# Interface mutations in a nanobody against a Brevibacillus head-to-tail stopper

A loop leucine, closely followed by a proline, marks this site on the head-to-tail stopper from Brevibacillus. Around it, the target offers a nanobody (VHH) hydrophobic strand residues, charged side chains and accessible backbone. All structures and binding effects described here, however reasonable they look, are computed rather than measured.

Target sequence: MPLVPMNNKITVYPALLDDEGNPKTDEWDRPVYGGPFSLRCRIQEKTKLVRAQTNQGGVHGVTSQEVVSSAQVLCDRLAPIGDQDRIEFTDELGRVHQYSPLAIEIKRNIGGKPILTEVAL

Starting nanobody: EVQLVESGGGLVQPGRSLTLSCAASGFTVYRSLMGWYRQAPGKQRELVAAINVYGTDYADSVKGRFTISRDNAKNSIYLQMNSLRPEDTALYYCARGLYLDDGDNAVWGQGTQVTVSS

The two are predicted to dock like this:
């Protein structure tokens, strides 16, 4: 049973990865995604600073820095969301919102059991 | 076509160890929520251990004795079961997906029997 009501639903487009764990791309260097699936969740509009991996112009890989997140998605326990996935949400006005996760964190109780996956958008 | 094939079950004495294996095909275990479930006769199926890219989860009854792991090169997950007890006797299933009640994304293996008896 989820810790909070899961009254929202998102669509997850899972990033396809190559053998080295990098996103696969098409002929136009755009990420390629697998078949989408839905997840029940709770979406909260909340501004906070999060530490996220960013792609800099350098050739030495990903760095991390603090960025501002304006929304969070809460999923039950361990959720099958990767940080290179694409997320879509349709709001009450019918507008489609598209996100790339900035950070993913597992919230655990005192006993160490996962209770929520928190995704900063 | 998505398939999960478990192996490694058997009859063992209490206090001994056993390793279960689950080979996956048709998808990548690294990107997935994978788990081991068990069902003893007359009992409901219960989560034993789960793993995704961000962490693991264990039933309280097995914590400290069992370890779930993933081998991305072999596209497989494992369950190392130490200090086995008679109450660990069950049919063990490998699964992909959300937790049991979360719908149509789940895939199950056929199960492998573990029997702990003196």
């Amino acid at each position: 049973m989820p810790l909070v009501p899961m009254n929202n639903k998102i669509t997850v487009y899972p990033a396809l990865l190559d053998d080295e764990g990098n996103p696969k791309t098409d002929e136009w260097d755009r990420p390629v995604y697998g078949g989408p699936f839905s997840l029940r969740c709770r979406i909260q509009e909340k501004t906070k600073l999060v530490r996220a991996q960013t792609n800099q112009g350098g050739v030495h890989g990903v760095t991390s820095q603090e960025v501002v997140s304006s929304a969070q998605v809460l999923c039950d326990r361990l959720a099958p969301i990767g940080d290179q996935d694409r997320i879509e949400f349709t709001d009450e006005l019918g507008r489609v919102h598209q996100y790339s996760p900035l950070a993913i964190e597992i919230k655990r109780n005192i006993g160490g059991k996962p209770i929520l996956t928190e995704v900063a958008l | 076509e998505v398939q999960l094939v478990e192996s490694g079950g058997g009859l063992v004495q209490p206090g001994r160890s056993l390793t279960l294996s689950c080979a996956a095909s048709g998808f990548t275990v690294y990107r997935s929520l994978m788990g081991w479930y068990r069902q003893a006769p007359g009992k409901q199926r219960e989560l034993v251990a789960a793993i995704n890219v961000y962490g693991t989860d264990y039933a309280d009854s097995v914590k400290g004795r069992f370890t779930i792991s993933r081998d991305n090169a072999k596209n497989s997950i494992y369950l190392q079961m130490n200090s086995l007890r008679p109450e660990d006797t069950a049919l063990y299933y490998c699964a992909r997906g959300l937790y049991l009640d979360d719908g149509d994304n789940a895939v199950w293996g056929q199960g492998t029997q573990v029997t702990v008896s003196s």

Numbering is sequential along each chain, and every mutation is in the binder.

## 1. Tyr54 to Asp

In CDR2, Tyr54 lies against target Ile104 and Ile106 and hydrogen-bonds to the backbone of target Asp83. With Asp here, the candidate scores far below the starting design. No reliable binding orientation emerges. A short carboxylate probably cannot cover the isoleucines, and may also be repelled by Asp83.

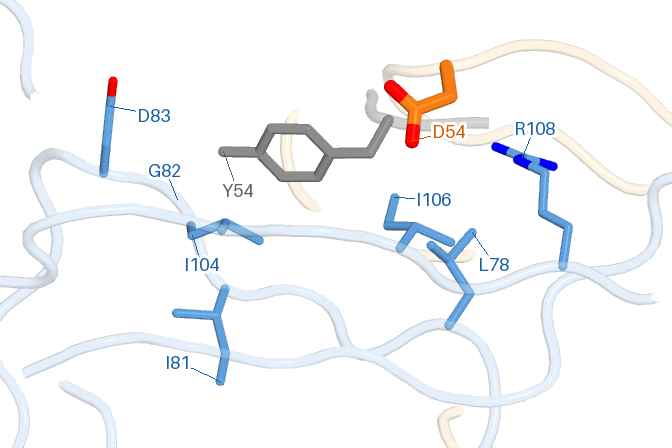
Tyr54 (gray) to Asp (orange), with target residues in blue, including Asp83, Ile104 and Ile106. These views use one predicted model apiece and draw its polar contacts as dashes; the text follows the consensus of the predictions, so the two can differ.

## 2. Asn52 to Tyr

Asn52, also in CDR2, hydrogen-bonds to the backbone of target Ala79. Mutation to Tyr is predicted to be severely damaging. The binder's placement becomes uncertain, suggesting that a large ring cannot fit where the small amide approaches the target's main chain.

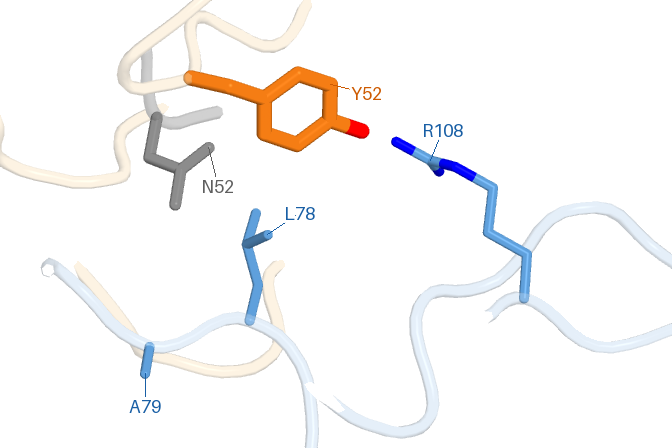
Asn52 to Tyr, beside target Leu78, Ala79 and Arg108.

## 3. Tyr99 to Gln

Tyr99 of CDR3 rests on target Arg77 and Leu78. The Gln candidate scores above the starting design and becomes the best design so far.

Gln99 instead meets target Leu39 and Arg40, hydrogen-bonding to the Arg40 backbone. Binder Asn52 and Asp57 gain contact with target Leu78, and binder Leu98 with target Phe37. The flexible amide appears to suit the strand's polar backbone, and removing the ring may let other residues settle around Leu78.

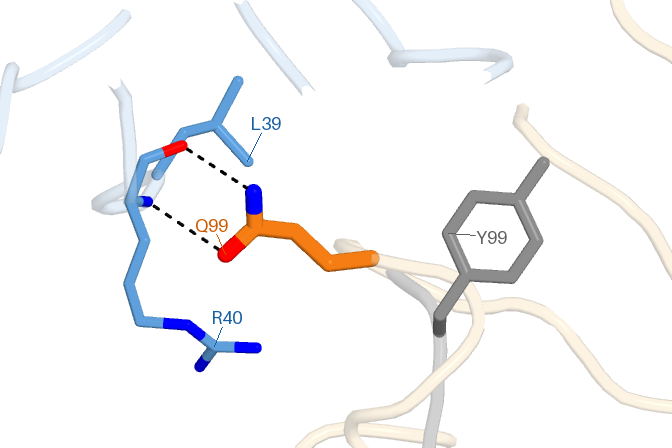
Tyr99 to Gln near target Leu39 and Arg40, with the old binder superimposed on the new pose.

## 4. Asp57 to Ser

Asp57 in CDR2 forms a salt bridge with target Lys113 and touches target Leu78 and Pro114. Ser scores far below the best design so far. The modelled complex is unreliable, but the likely cost is the charge pair, which a neutral hydroxyl cannot replace.

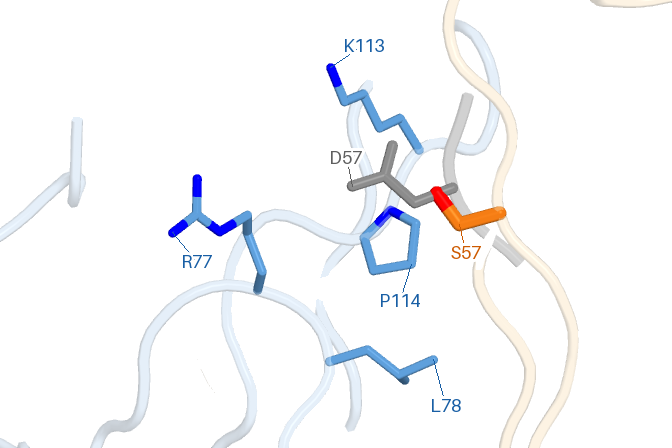
Asp57 to Ser, with target Leu78, Lys113 and Pro114.

## 5. Leu100 to Ile

The CDR3 residue Leu100 leans on target Arg77. Ile is predicted to be tolerated, with essentially no change, and Leu stays. Ile keeps the same contact, so branching seems to matter little here.

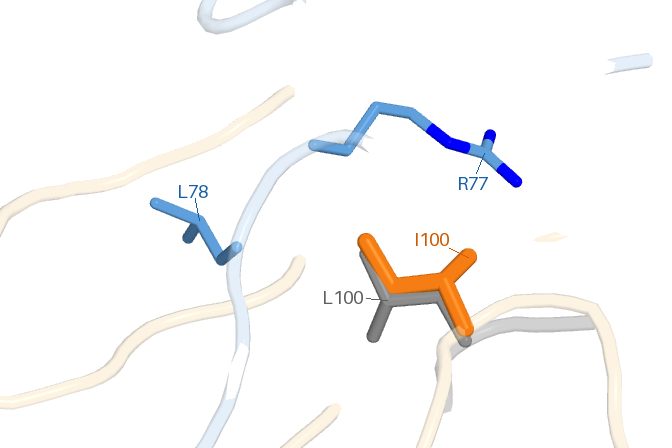
Leu100 to Ile, next to target Arg77 and Leu78.

## 6. Leu33 to Tyr

Leu33 in CDR1 makes hydrophobic contact with target Leu78 and Pro80. Replacing it with Tyr is predicted to be highly damaging.

Tyr33 touches target Leu78, Ala79 and Pro80 and hydrogen-bonds to the Leu78 backbone, but the binder moves. Its Arg31 switches salt-bridge partner from target Asp85 to Asp83, and its Lys63 and Gln99 lose hydrogen bonds to the backbone of target Gly111 and Arg40. Accommodating the ring apparently disturbs the wider interface.

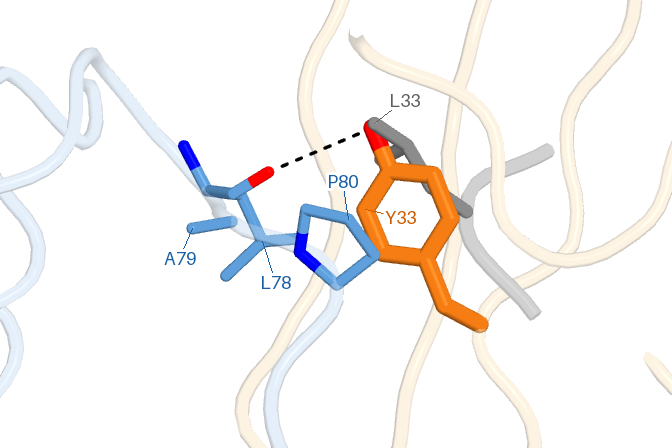
Leu33 to Tyr, with target Leu78, Ala79 and Pro80.

## 7. Arg31 to Tyr

In CDR1, Arg31 touches target Leu17 and pairs with the charge of target Asp85. The Tyr candidate falls far below the best design so far. It retains the Leu17 contact but lacks the salt bridge, and binder Gln99 no longer rests against target Arg40. A long, positive side chain probably suits this acidic neighborhood better than a neutral ring.

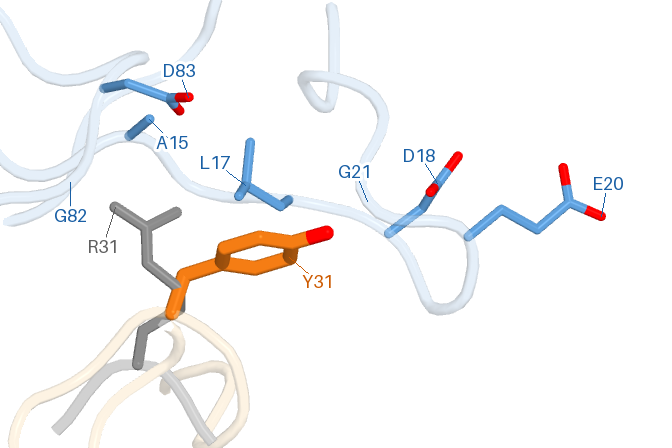
Arg31 to Tyr, among target residues including Leu17, Asp18, Glu20 and Asp83.

## 8. Tyr54 to Ala

Binder Tyr54 now hydrogen-bonds to the backbone of target Ile81 and Asp83 while covering target Ile104 and Ile106. Truncation to Ala is predicted to be very damaging. Only a faint contact with Ile106 remains. Since neutral Ala and charged Asp both fare badly, loss of the ring and its hydroxyl is the likely common cause.

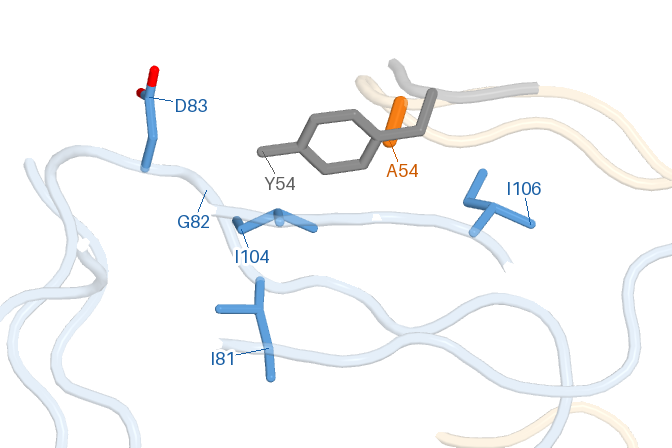
Tyr54 to Ala, with target Ile81, Asp83, Ile104 and Ile106.

## 9. Ala50 to Phe

Ala50 of CDR2 only grazes target Leu78. With Phe in its place, the candidate scores far below the best design so far. It has no dependable docking arrangement, perhaps because the space beside Leu78 is too narrow for a ring.

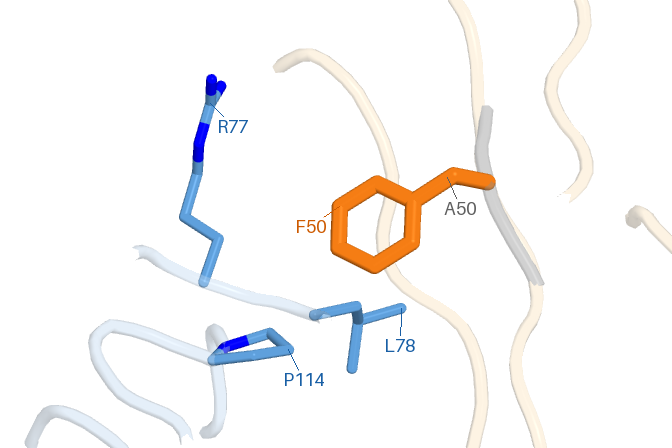
Ala50 to Phe, overlaid on the earlier design's pose, near target Arg77, Leu78 and Pro114.

## 10. Gly103 to Leu

Gly103 in CDR3 has no persistent contact with the target. Mutation to Leu is predicted to be advantageous and is carried forward with Gln99.

Leu103 makes no lasting contact either, and salt bridges disappear between binder Arg31 and target Asp85 and between binder Asp102 and target Arg40. The contacts do not explain the gain, though replacing glycine may restrain the loop.

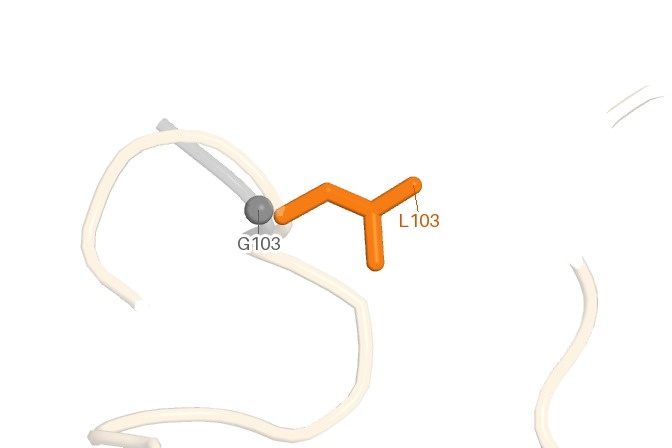
Gly103 to Leu, with no target residue near enough to show.

## 11. Gly55 to Tyr

Gly55 of CDR2 lightly brushes target Leu78 and Arg108. Tyr here scores far below the best design so far. The binder cannot be placed with confidence, possibly because the added bulk crowds the interface or strains a turn that favors glycine.

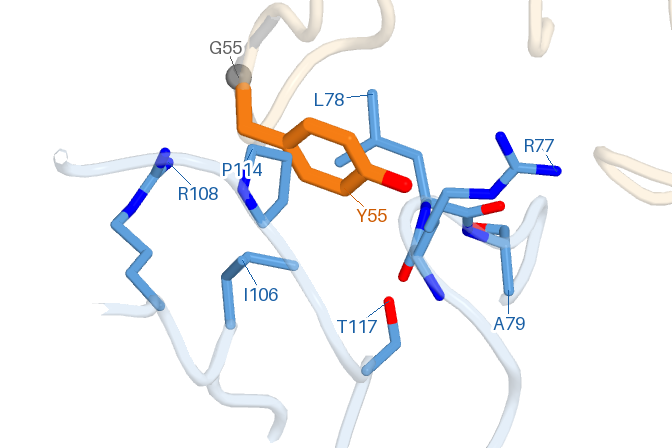
Gly55 to Tyr, overlaid on the earlier design's pose, near target Leu78, Ile106 and Arg108.

## 12. Leu33 to Phe

Binder Leu33 still sits against target Leu78 and Pro80. Phe is predicted to be strongly damaging, and yields no well-defined complex. Together with the Tyr result, this points to aromatic bulk, rather than the hydroxyl, as the difficulty.

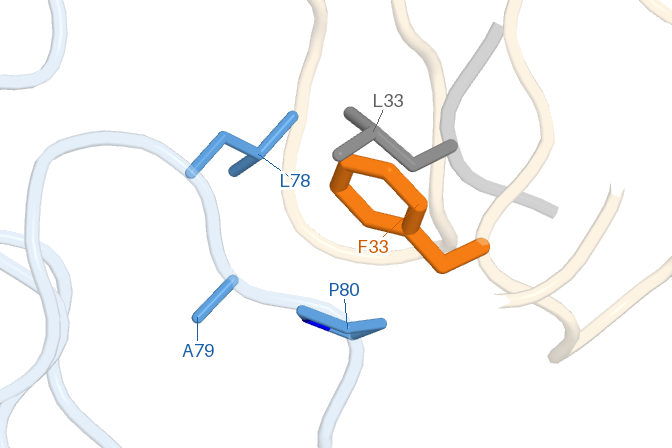
Leu33 to Phe, beside target Leu78, Ala79 and Pro80.

## 13. Gly97 to Val

In CDR3, Gly97 makes only marginal contact with target Pro80. The Val candidate scores above the best design so far and replaces it, retaining Gln99 and Leu103.

Val97 also hardly reaches Pro80, but binder Tyr54 gains a hydrogen bond from its backbone to target Arg108. The benefit may be indirect, with a compact, branched residue steadying CDR3.

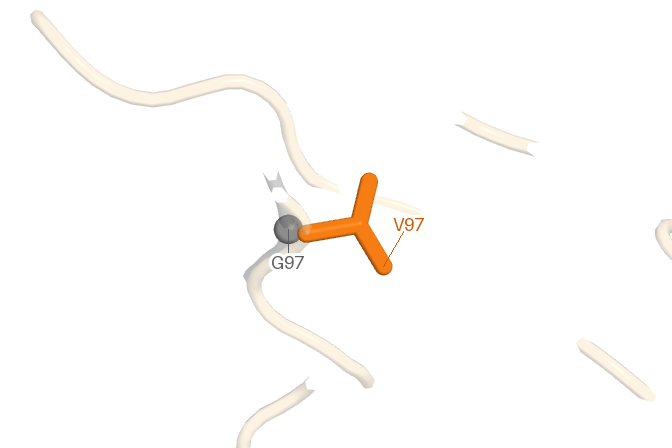
Gly97 to Val, with no target residue within drawing range.

## 14. Gly55 to Tyr, with Val97 present

Binder Gly55 remains at the edge of contact with target Leu78 and Arg108. In this background, Tyr scores below the best design so far.

Tyr55 lies on target Leu78 and Ile106. Its neighbor Tyr54 shifts toward target Gly82 and Asp83, giving up Ile106 and its hydrogen bonds to target Ile81 and Arg108. The new ring seems to displace Tyr54, a cost that the return of binder Arg31's salt bridge does not offset.

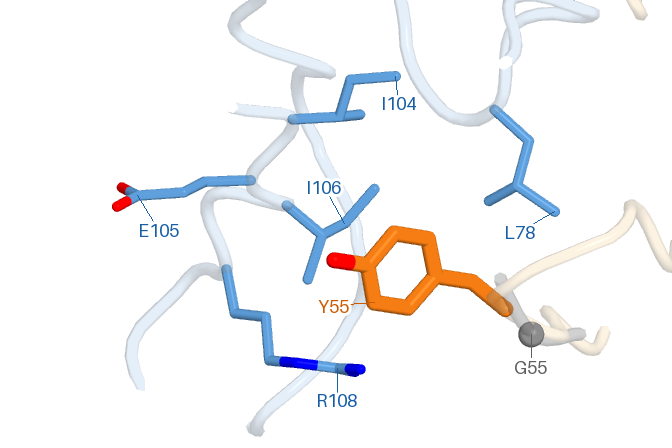
Gly55 to Tyr, with target Leu78, Ile104, Ile106 and Arg108.

## 15. Leu33 to Gln

This mutation puts a polar side chain where binder Leu33 meets target Leu78 and Pro80. The candidate scores about level with the best design so far, and Leu is kept. Gln33 preserves both contacts and hydrogen-bonds to the backbone of target Leu78 and Ala79. Those bonds may just repay the cost of burying an amide, and shape appears to matter more than polarity.

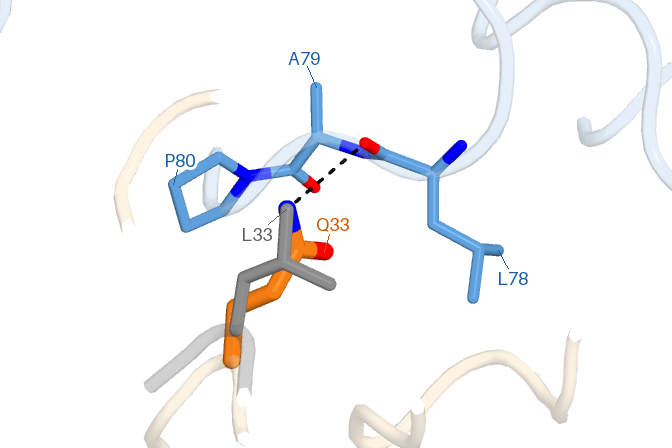
Leu33 to Gln, alongside target Leu78, Ala79 and Pro80.

## 16. Val97 to Ile

Binder Val97 only skims target Pro80. Lengthening it to Ile is predicted to be damaging, so Val stays. The contact remains just as faint and offers no explanation, although the extra carbon may crowd the binder's own loop.

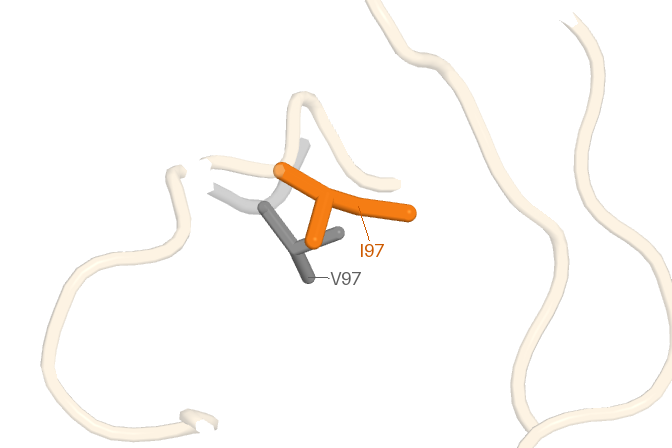
Val97 to Ile, with no target residue close enough to appear.

## The resulting design

The best design overall combines Gly97 to Val, Tyr99 to Gln and Gly103 to Leu, all in CDR3. It scores far above the starting design, and its interface is predicted with confidence.

Final sequence: EVQLVESGGGLVQPGRSLTLSCAASGFTVYRSLMGWYRQAPGKQRELVAAINVYGTDYADSVKGRFTISRDNAKNSIYLQMNSLRPEDTALYYCARVLQLDDLDNAVWGQGTQVTVSS

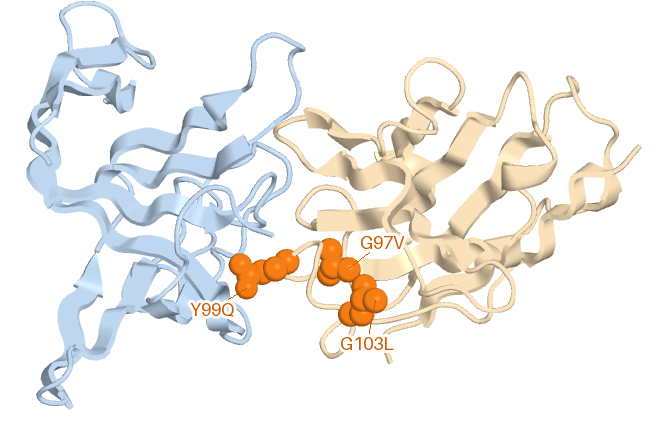
The final complex, with the target pale blue, the binder pale orange and the mutated side chains as orange spheres.

## What the target wants from a binder

The predictions favor an interface anchored by the binder's CDR2: Tyr54 to cover target Ile104 and Ile106 while bonding to nearby backbone, a small amide at 52 for the backbone of target Ala79, and a negative charge at 57 for target Lys113. In CDR1, position 33 suits a medium, nonaromatic residue, Leu or Gln, against target Leu78 and Pro80. Arg is favored over Tyr at binder position 31, although its salt bridge is absent from the final model.

In CDR3, the preferences are Gln99 for the backbone of target Arg40, and Leu or Ile at 100 against target Arg77. Binder Val97 and Leu103 are favored despite little or no direct contact, possibly through loop shape.

The predictions argue against shrinking binder Tyr54, removing the charge at 57, enlarging Val97 to Ile, or placing aromatic rings at binder positions 33, 50, 52 and 55, which all border target Leu78.